A Nanobody Against an Enterococcus Phage Protein

The target is an HK97 gp10 family phage protein from Enterococcus, and the binder is a nanobody; residues are numbered sequentially along each chain.

Target sequence: MKVSLGYKGVDELLKHLEEAVTLRDVQMVVKTNGAELTKRMQEKARFNGHWEGDVFVHPTGFTRRSIRMWLLEGGFVAQVGPQSDYSPYLEYGTRFMSAQPFVGPAFNVQKAIFMKDMQRLFK

Starting nanobody sequence: QVQLQESGGGLVQAGGSLRLSCAVSGSISSNALMGWYRQAPGKQREFVASIVNPSLILYRDSVKGRFTISRDNAKNTVYLQMNSLKPEDTAVYYCNANDIIAAIDAGFEDYWGQGTQVTVSS

Here is the predicted structure of the unmutated complex.
Amino acid sequence: MKVSLGYKGVDELLKHLEEAVTLRDVQMVVKTNGAELTKRMQEKARFNGHWEGDVFVHPTGFTRRSIRMWLLEGGFVAQVGPQSDYSPYLEYGTRFMSAQPFVGPAFNVQKAIFMKDMQRLFK
Amino acid sequence: QVQLQESGGGLVQAGGSLRLSCAVSGSISSNALMGWYRQAPGKQREFVASIVNPSLILYRDSVKGRFTISRDNAKNTVYLQMNSLKPEDTAVYYCNANDIIAAIDAGFEDYWGQGTQVTVSS
């Protein structure tokens, strides 16, 4: 599961332009929002343990620690997500474990912020 | 689904003018990056101009002062006014759109038109 924020293809403009100050502002908004999303996702990745038969399995924090950010497309795209194979099961739950969403809630909050930041740049 | 349709190309003598239009069908945000690229035979596609709004307009250096890009959100159309045309401006001109994306597990969408031929005779 990975959240993407940004513009695809905008890095192509850097190949044709010597300087584009407004493009640097876009890169900064993308980077800042990606970093904020990473922190927000980590804060929401607080999981309860669960039962496997008669044994309570405590959370290890591995999924929280696996959350990473990448800057792609020359810094015009930020991707943020957990690197754990268990992330979809935590997000959506299983037959035996209630959902404990962390990607969706963090994204919903950050999307609103990101869209406002981009609108302000393009006003 | 977003589709782009260019129009306004043609044959013109050096020093002349043309106005290209790119009609956008479908839903695209007012913050999408709209642009024009061109490709002459045997050459790589090259950037010409792009616009988000009047505060963010970019031009290739070789067309600054001769070409003007504009966007009419009410008509969902992007224009390229090309003045003082030169034979080296001869190319197929393509409209391009890149929308802002904010999504979980989705790919990015960029959109291209079919192109319109501009030929500038000496």
């Amino acid at each position: 599961m990975k959240v993407s924020l940004g513009y695809k293809g905008v890095d192509e403009l850097l190949k044709h332009l010597e300087e584009a100050v407004t493009l640097r502002d876009v890169q900064m908004v993308v980077k800042t929002n990606g970093a904020e999303l990473t922190k927000r996702m980590q804060e929401k990745a607080r999981f309860n343990g669960h039962w496997e038969g008669d044994v309570f399995v405590h959370p290890t924090g591995f999924t929280r620690r696996s959350i990473r950010m990448w800057l792609l497309e020359g810094g015009f795209v930020a991707q943020v997500g957990p690197q754990s194979d268990y992330s979809p099961y935590l997000e959506y739950g299983t037959r035996f474990m209630s959902a404990q969403p962390f990607v969706g809630p963090a994204f919903n909050v950050q999307k609103a912020i990101f869209m406002k930041d981009m609108q302000r740049l393009f006003k | 689904q977003v589709q782009l349709q260019e129009s306004g190309g043609g044959l013109v003598q050096a020093g002349g003018s043309l106005r290209l239009s790119c009609a956008v069908s479908g839903s695209i945000s007012s913050n999408a990056l709209m642009g024009w690229y061109r490709q002459a035979p045997g050459k790589q596609r090259e950037f010409v101009a792009s616009i988000v709004n009047p505060s963010l307009i970019l031009y290739r250096d070789s067309v600054k002062g001769r070409f003007t890009i504009s966007r009419d959100n009410a008509k969902n159309t992007v224009y390229l006014q090309m003045n003082s045309l030169k034979p080296e401006d001869t190319a197929v001109y393509y409209c391009n759109a890149n929308d802002i994306i904010a999504a979980i597990d989705a790919g990015f969408e960029d959109y291209w038109g079919q192109g319109t031929q501009v030929t500038v005779s000496s």

Every complex described here is modeled, and every binding outcome is a prediction computed from such models, not a measurement.

The first design carries the replacement I100H, in CDR3. In the starting nanobody, I100 sits in a greasy pocket formed by the target's Y7, F114, M115 and M118. With histidine there, the design is a far poorer predicted binder, and the starting nanobody remains the current lead. The model no longer places the binder with confidence, so no new contacts can be read. A likely reason is polarity: histidine is a poor substitute for a purely hydrophobic side chain among such neighbors.

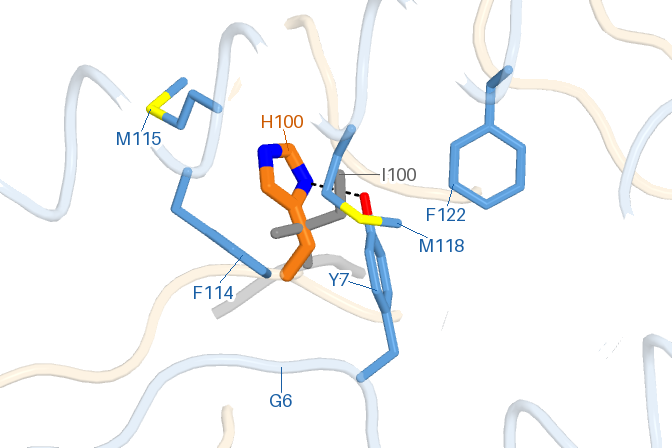
Close-up of I100H, with the old side chain in gray, the new one in orange and target residues including Y7, F114, M115 and M118 in blue. Each close-up shows one of several predicted models, with close polar atoms joined by dashes; only those that persist from model to model count as bonds in the text.

The next design has L58Y, in CDR2. L58 lies against the target's L17 and L23, two leucines on the helical side of the site. The replacement is predicted to be advantageous, and the design becomes the current lead. Y58 keeps both leucines and adds L13 and A20. Elsewhere, the binder's N98 now meets G9, I101 meets K8 and F108 meets Q79. Tyrosine's larger aromatic side chain probably covers more of this hydrophobic patch than leucine can.

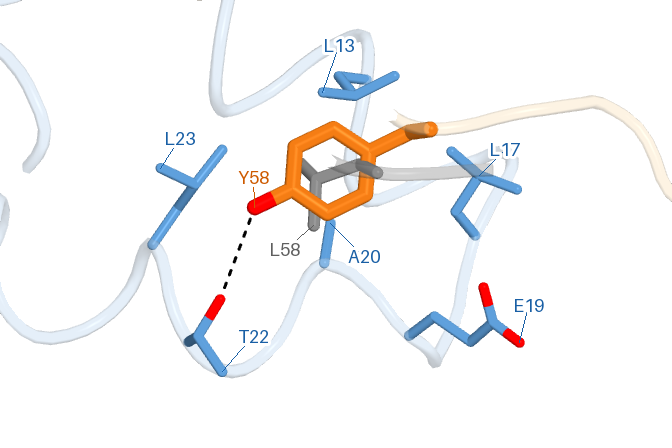
Close-up of L58Y beside the target's L13, L17, A20 and L23.

F108M follows, again in CDR3. In the current lead, F108 rests on the target's S4, K8, V77 and Q79, a mixed surface of strand and loop residues. The design with methionine is a better predicted binder and takes over as the lead. Yet M108 touches only S4, K8 and V77, one residue fewer than before. The contacts therefore do not explain the gain; methionine is hydrophobic like phenylalanine but more flexible, which may suit this uneven surface.

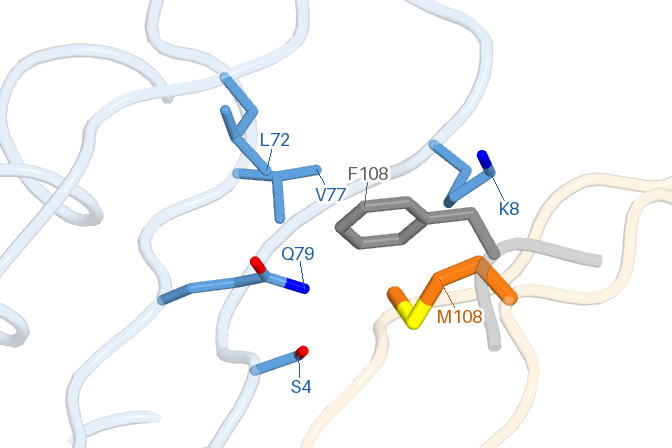
Close-up of F108M near the target's S4, K8, V77 and Q79.

Attention turns to CDR1 with L33I. L33 lies against the target's Y7, V10 and L13, and its backbone hydrogen-bonds to Y7. Isoleucine makes a poorer predicted binder here, so L33 stays. I33 still reaches Y7 and L13, but the contact with V10 and the backbone hydrogen bond are gone, and the binder's Y58 loses L13, A20 and L23. Since the two side chains are equally greasy and equal in size, the difference probably lies in shape, isoleucine being branched closer to the backbone.

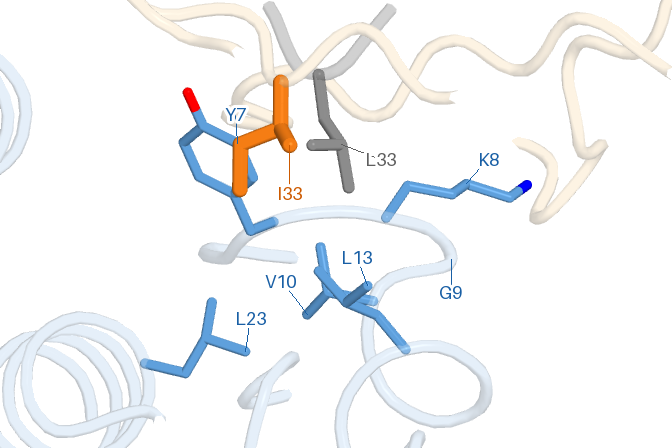
Close-up of L33I with the target's Y7, V10, L13 and L23.

One position earlier in CDR1, the replacement is A32M. A32 is a small residue at the margin of the interface, with only a slight contact to the target's Y7. The change is predicted to be severely damaging, and the lead is unchanged. The binder cannot be placed reliably, so the model shows no contacts for M32. Methionine is much bulkier than alanine, and perhaps there is no room for it, though the single slight contact cannot confirm this.

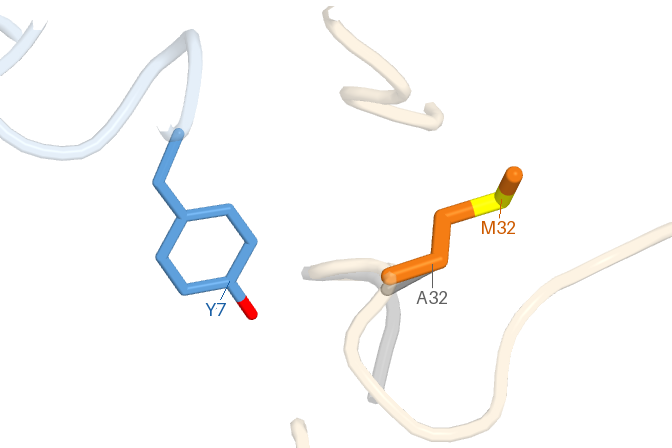
Close-up of A32M, laid onto the pose of the current lead, near the target's Y7.

The tyrosine at position 58 is tested next, by Y58K. In the current lead it covers the target's L13, L17, A20 and L23. With lysine the design is a poorer predicted binder, and Y58 is kept. K58 reaches L13 and H16 but leaves L17, A20 and L23, while F47 of the binder loses L17 and L56 loses F122. A charged, non-aromatic side chain is likely a weak match for a surface built mostly of leucines.

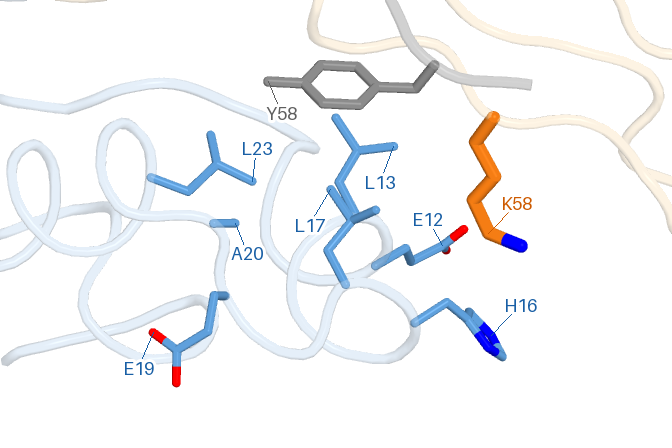
Close-up of Y58K with the target's L13, H16, L17, A20 and L23.

Position 33 returns with L33F. The leucine still touches the target's Y7, V10 and L13, with its backbone hydrogen bond to Y7. Phenylalanine is predicted to be advantageous, and this design is the new lead. F33 holds all three side-chain contacts and adds L23 and F122, though its backbone bond to Y7 is no longer seen. The binder's N98 gains contact with V10 and a side-chain hydrogen bond to the backbone of K8. There are costs too: F47 loses L17, Y58 loses L13 and A20, and the binder's D61 comes close to E18, which has the same charge. The larger aromatic side chain presumably fills the space between the helices better.

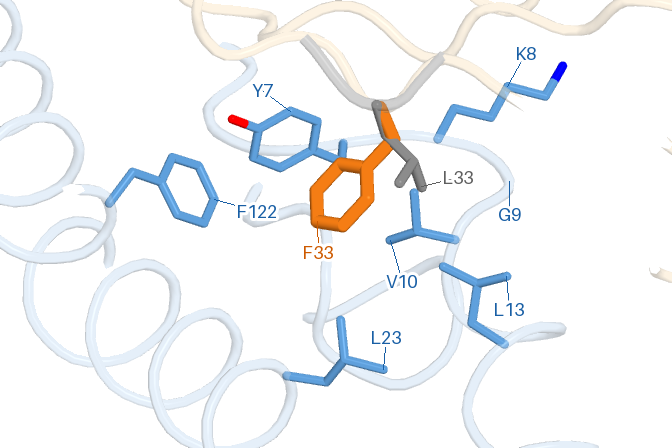
Close-up of L33F among the target's Y7, V10, L13, L23 and F122.

The next replacement is I100E, in the pocket of Y7, F114, M115 and M118 that I100 still occupies. Glutamate is predicted to be highly damaging, and the lead keeps its isoleucine. No trustworthy placement results, so the fate of E100 is unknown. The probable cause is the price of burying a negative charge among hydrophobic and aromatic side chains.

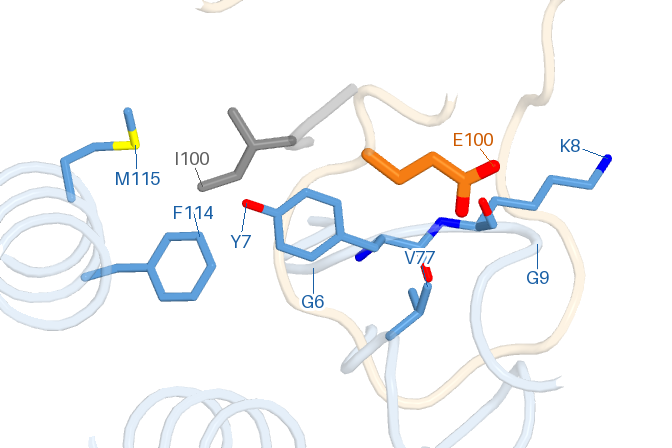
Close-up of I100E, laid onto the pose of the current lead, with the target's Y7, F114 and M115.

Two neighbors in CDR3 then change together, I104V and D105L. I104 lies against the target's F107. D105 touches M1, and pairs with K2 both backbone to backbone and through its side chain to K2's backbone. The double design falls far behind the lead in predicted binding and is set aside. The pose is unreliable, and the two effects cannot be separated. One plausible contributor is that leucine's side chain cannot form the hydrogen bond that D105 makes.

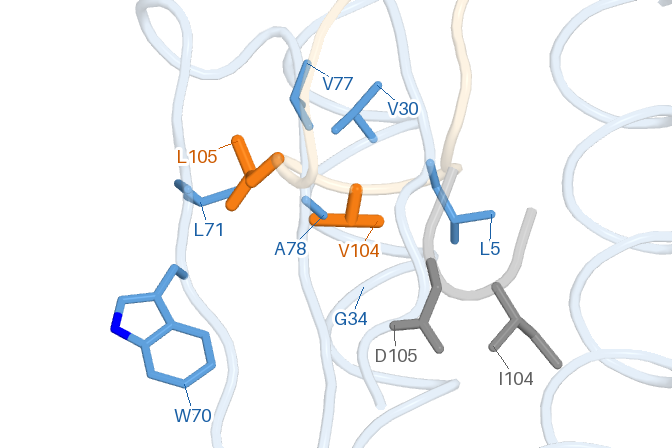
Close-up of I104V and D105L, laid onto the pose of the current lead, with target residues including L5, W70 and V77.

Another pair follows, F33L and I104G. F33 spans the target's Y7, V10, L13, L23 and F122, while I104 touches F107. This design, too, is a far poorer predicted binder, and the lead stands. Again no dependable contacts emerge. Leucine at 33 merely restores the previous lead, which was modeled with a clear interface, so much of the loss probably comes from I104G, which removes the side chain facing F107 and loosens the backbone.

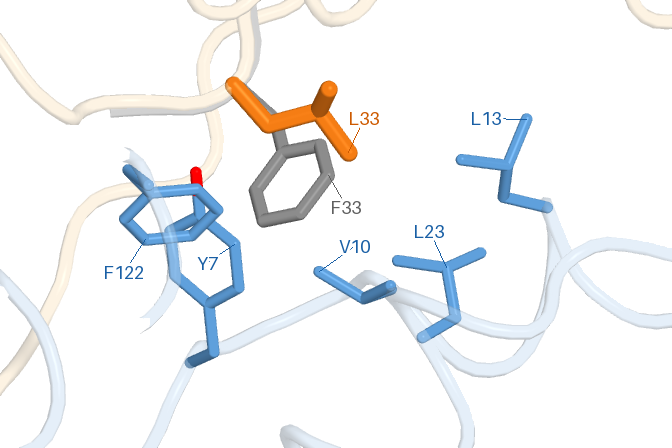
Close-up of F33L with the target's Y7, V10, L13, L23 and F122.

Y58N comes next. Since phenylalanine arrived at 33, Y58 touches only L17 of the target. Even so, asparagine is predicted to be strongly damaging, and Y58 remains. N58 moves to H16 and forms a hydrogen bond with E19. Around it, the binder's F33 gives up Y7, V10 and L23 for H16, F47 gains E12 and N98 gains Y7. The new hydrogen bond evidently does not compensate in the model, probably because a small polar side chain cannot replace a large aromatic one here.

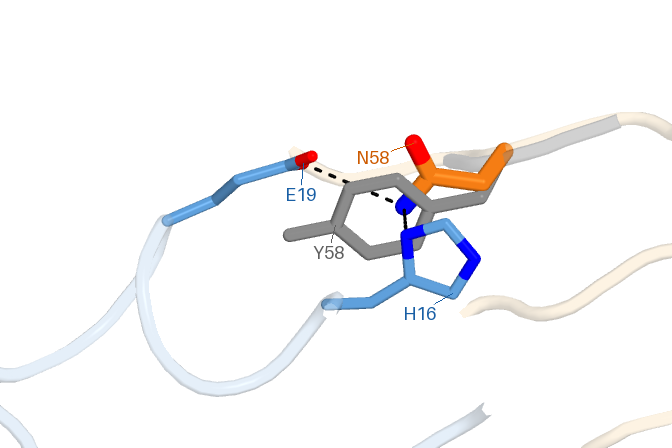
Close-up of Y58N with the target's H16 and E19, the old binder laid onto the new pose.

The following design combines N31Y in CDR1 with L56Y in CDR2. N31 touches the target's F122 and has a backbone hydrogen bond to Y7; L56 touches T22 and F122. Together the two tyrosines make a better predicted binder, and both are carried forward. Y31 keeps the backbone bond and F122 while adding M115 and Q119. Y56 keeps its contacts and adds a side-chain hydrogen bond to the backbone of L121. Y58 regains L13 and gains a hydrogen bond to T22. Larger aromatic surface is the likely benefit, but how much each replacement contributes is not known.

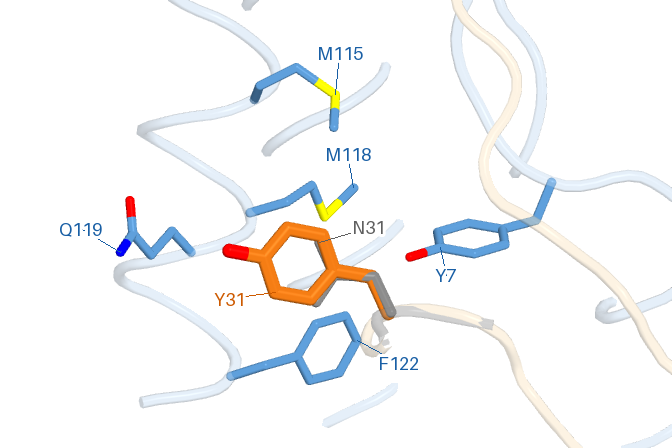
Close-up of N31Y with the target's Y7, M115, Q119 and F122.

Y31R then probes one of the new tyrosines, which lies against M115, Q119 and F122 and keeps its backbone bond to Y7. Arginine is predicted to be far worse, and Y31 stays in the lead. The binder loses any confident placement, so R31 has no readable contacts. Putting a positive charge where an aromatic ring met largely hydrophobic neighbors is the likely difficulty.

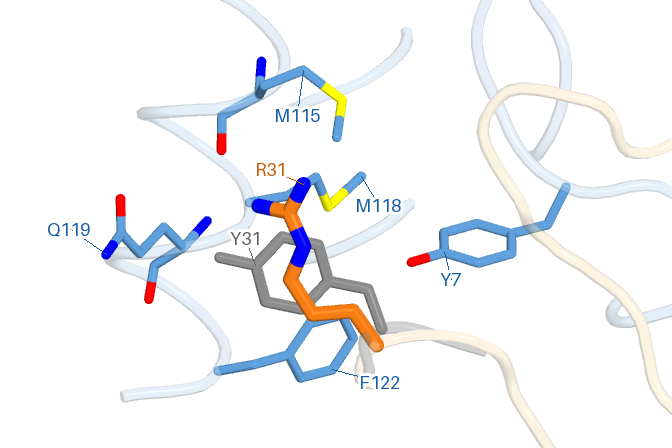
Close-up of Y31R, laid onto the pose of the current lead, with the target's Y7, M115, Q119 and F122.

D105S takes up one member of the earlier CDR3 pair alone. D105 touches M1 and makes two kinds of hydrogen bond to K2, one through its backbone and one through its side chain. Serine is predicted to be tolerated: the design ranks about level with the lead, which keeps D105. S105 retains the backbone pairing but loses the contact with M1 and the side-chain bond. The backbone pairing may therefore matter more here than the side chain.

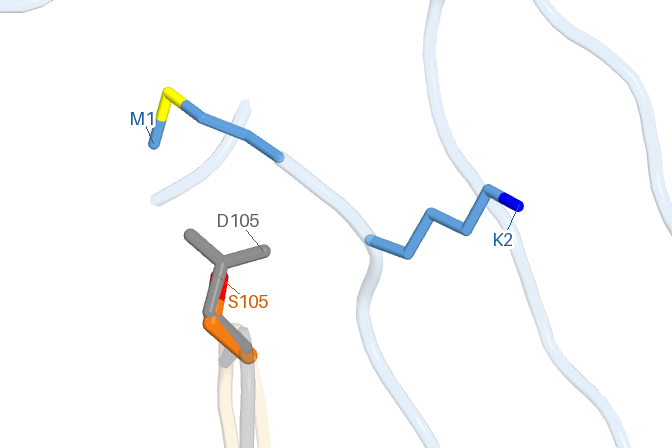
Close-up of D105S with the target's M1 and K2.

Also in CDR3 is A103P. A103 is joined to the target's S4 by backbone-to-backbone hydrogen bonding. With proline the predicted loss is large, and the alanine is retained. No confident complex is modeled. Proline stiffens the backbone and lacks its N–H group, so it probably disturbs the strand-like pairing.

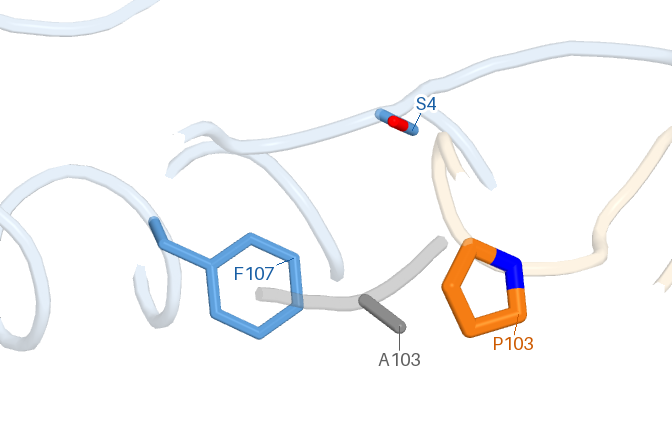
Close-up of A103P, laid onto the pose of the current lead, with the target's S4 and F107.

The last design has F33Y. F33 touches Y7, V10, L13, L23 and F122 of the target. Tyrosine makes it a much poorer predicted binder, so F33 stays. Y33 keeps Y7, V10 and L13 but loses L23 and F122, and the binder's Y58 loses L13, L23 and its hydrogen bond to T22. The two side chains differ by one hydroxyl, so adding a polar group to a greasy setting is the likely fault.

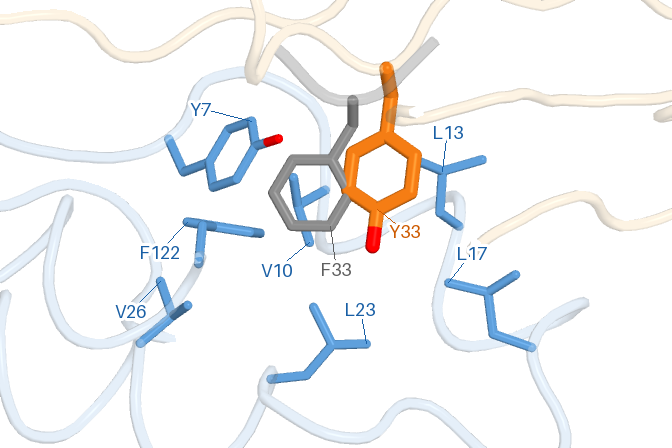
Close-up of F33Y with the target's Y7, V10, L13, L23 and F122.

The best design is thus the one that gained Y31 and Y56. It differs from the starting nanobody by N31Y, L33F, L56Y, L58Y and F108M, and is predicted to bind far better.

Final nanobody sequence: QVQLQESGGGLVQAGGSLRLSCAVSGSISSYAFMGWYRQAPGKQREFVASIVNPSYIYYRDSVKGRFTISRDNAKNTVYLQMNSLKPEDTAVYYCNANDIIAAIDAGMEDYWGQGTQVTVSS

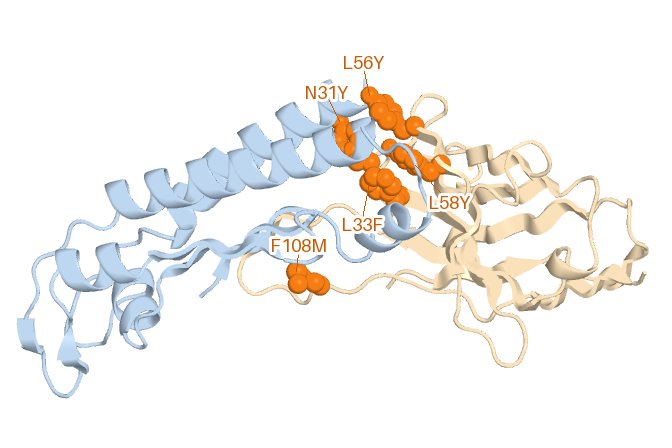
The whole final complex, target in pale blue and binder in pale orange, with the side chains that differ from the start as orange spheres.

What the predictions favor for this target is a hydrophobic, largely aromatic binder surface against its helices, joined to a CDR3 that pairs with its first strand. Position 33 wants phenylalanine: leucine serves less well, isoleucine worse than leucine, and tyrosine is strongly disfavored. Position 58 wants tyrosine, ahead of leucine and lysine, with asparagine a poor choice. Tyrosines at 31 and 56 are favored as a pair, their separate shares unresolved, and arginine at 31 should be avoided. Position 100 needs a hydrophobic side chain such as isoleucine, not histidine or glutamate. Position 32 is best left small, as methionine fails there. Along CDR3, the backbone pairing of I101, A103 and D105 with G6, S4 and K2 deserves protection, which means no proline at 103; at 105, aspartate and serine look equivalent. I104 is best kept, although its replacements were tried only alongside others. Methionine is preferred to phenylalanine at 108, for reasons the contacts leave open.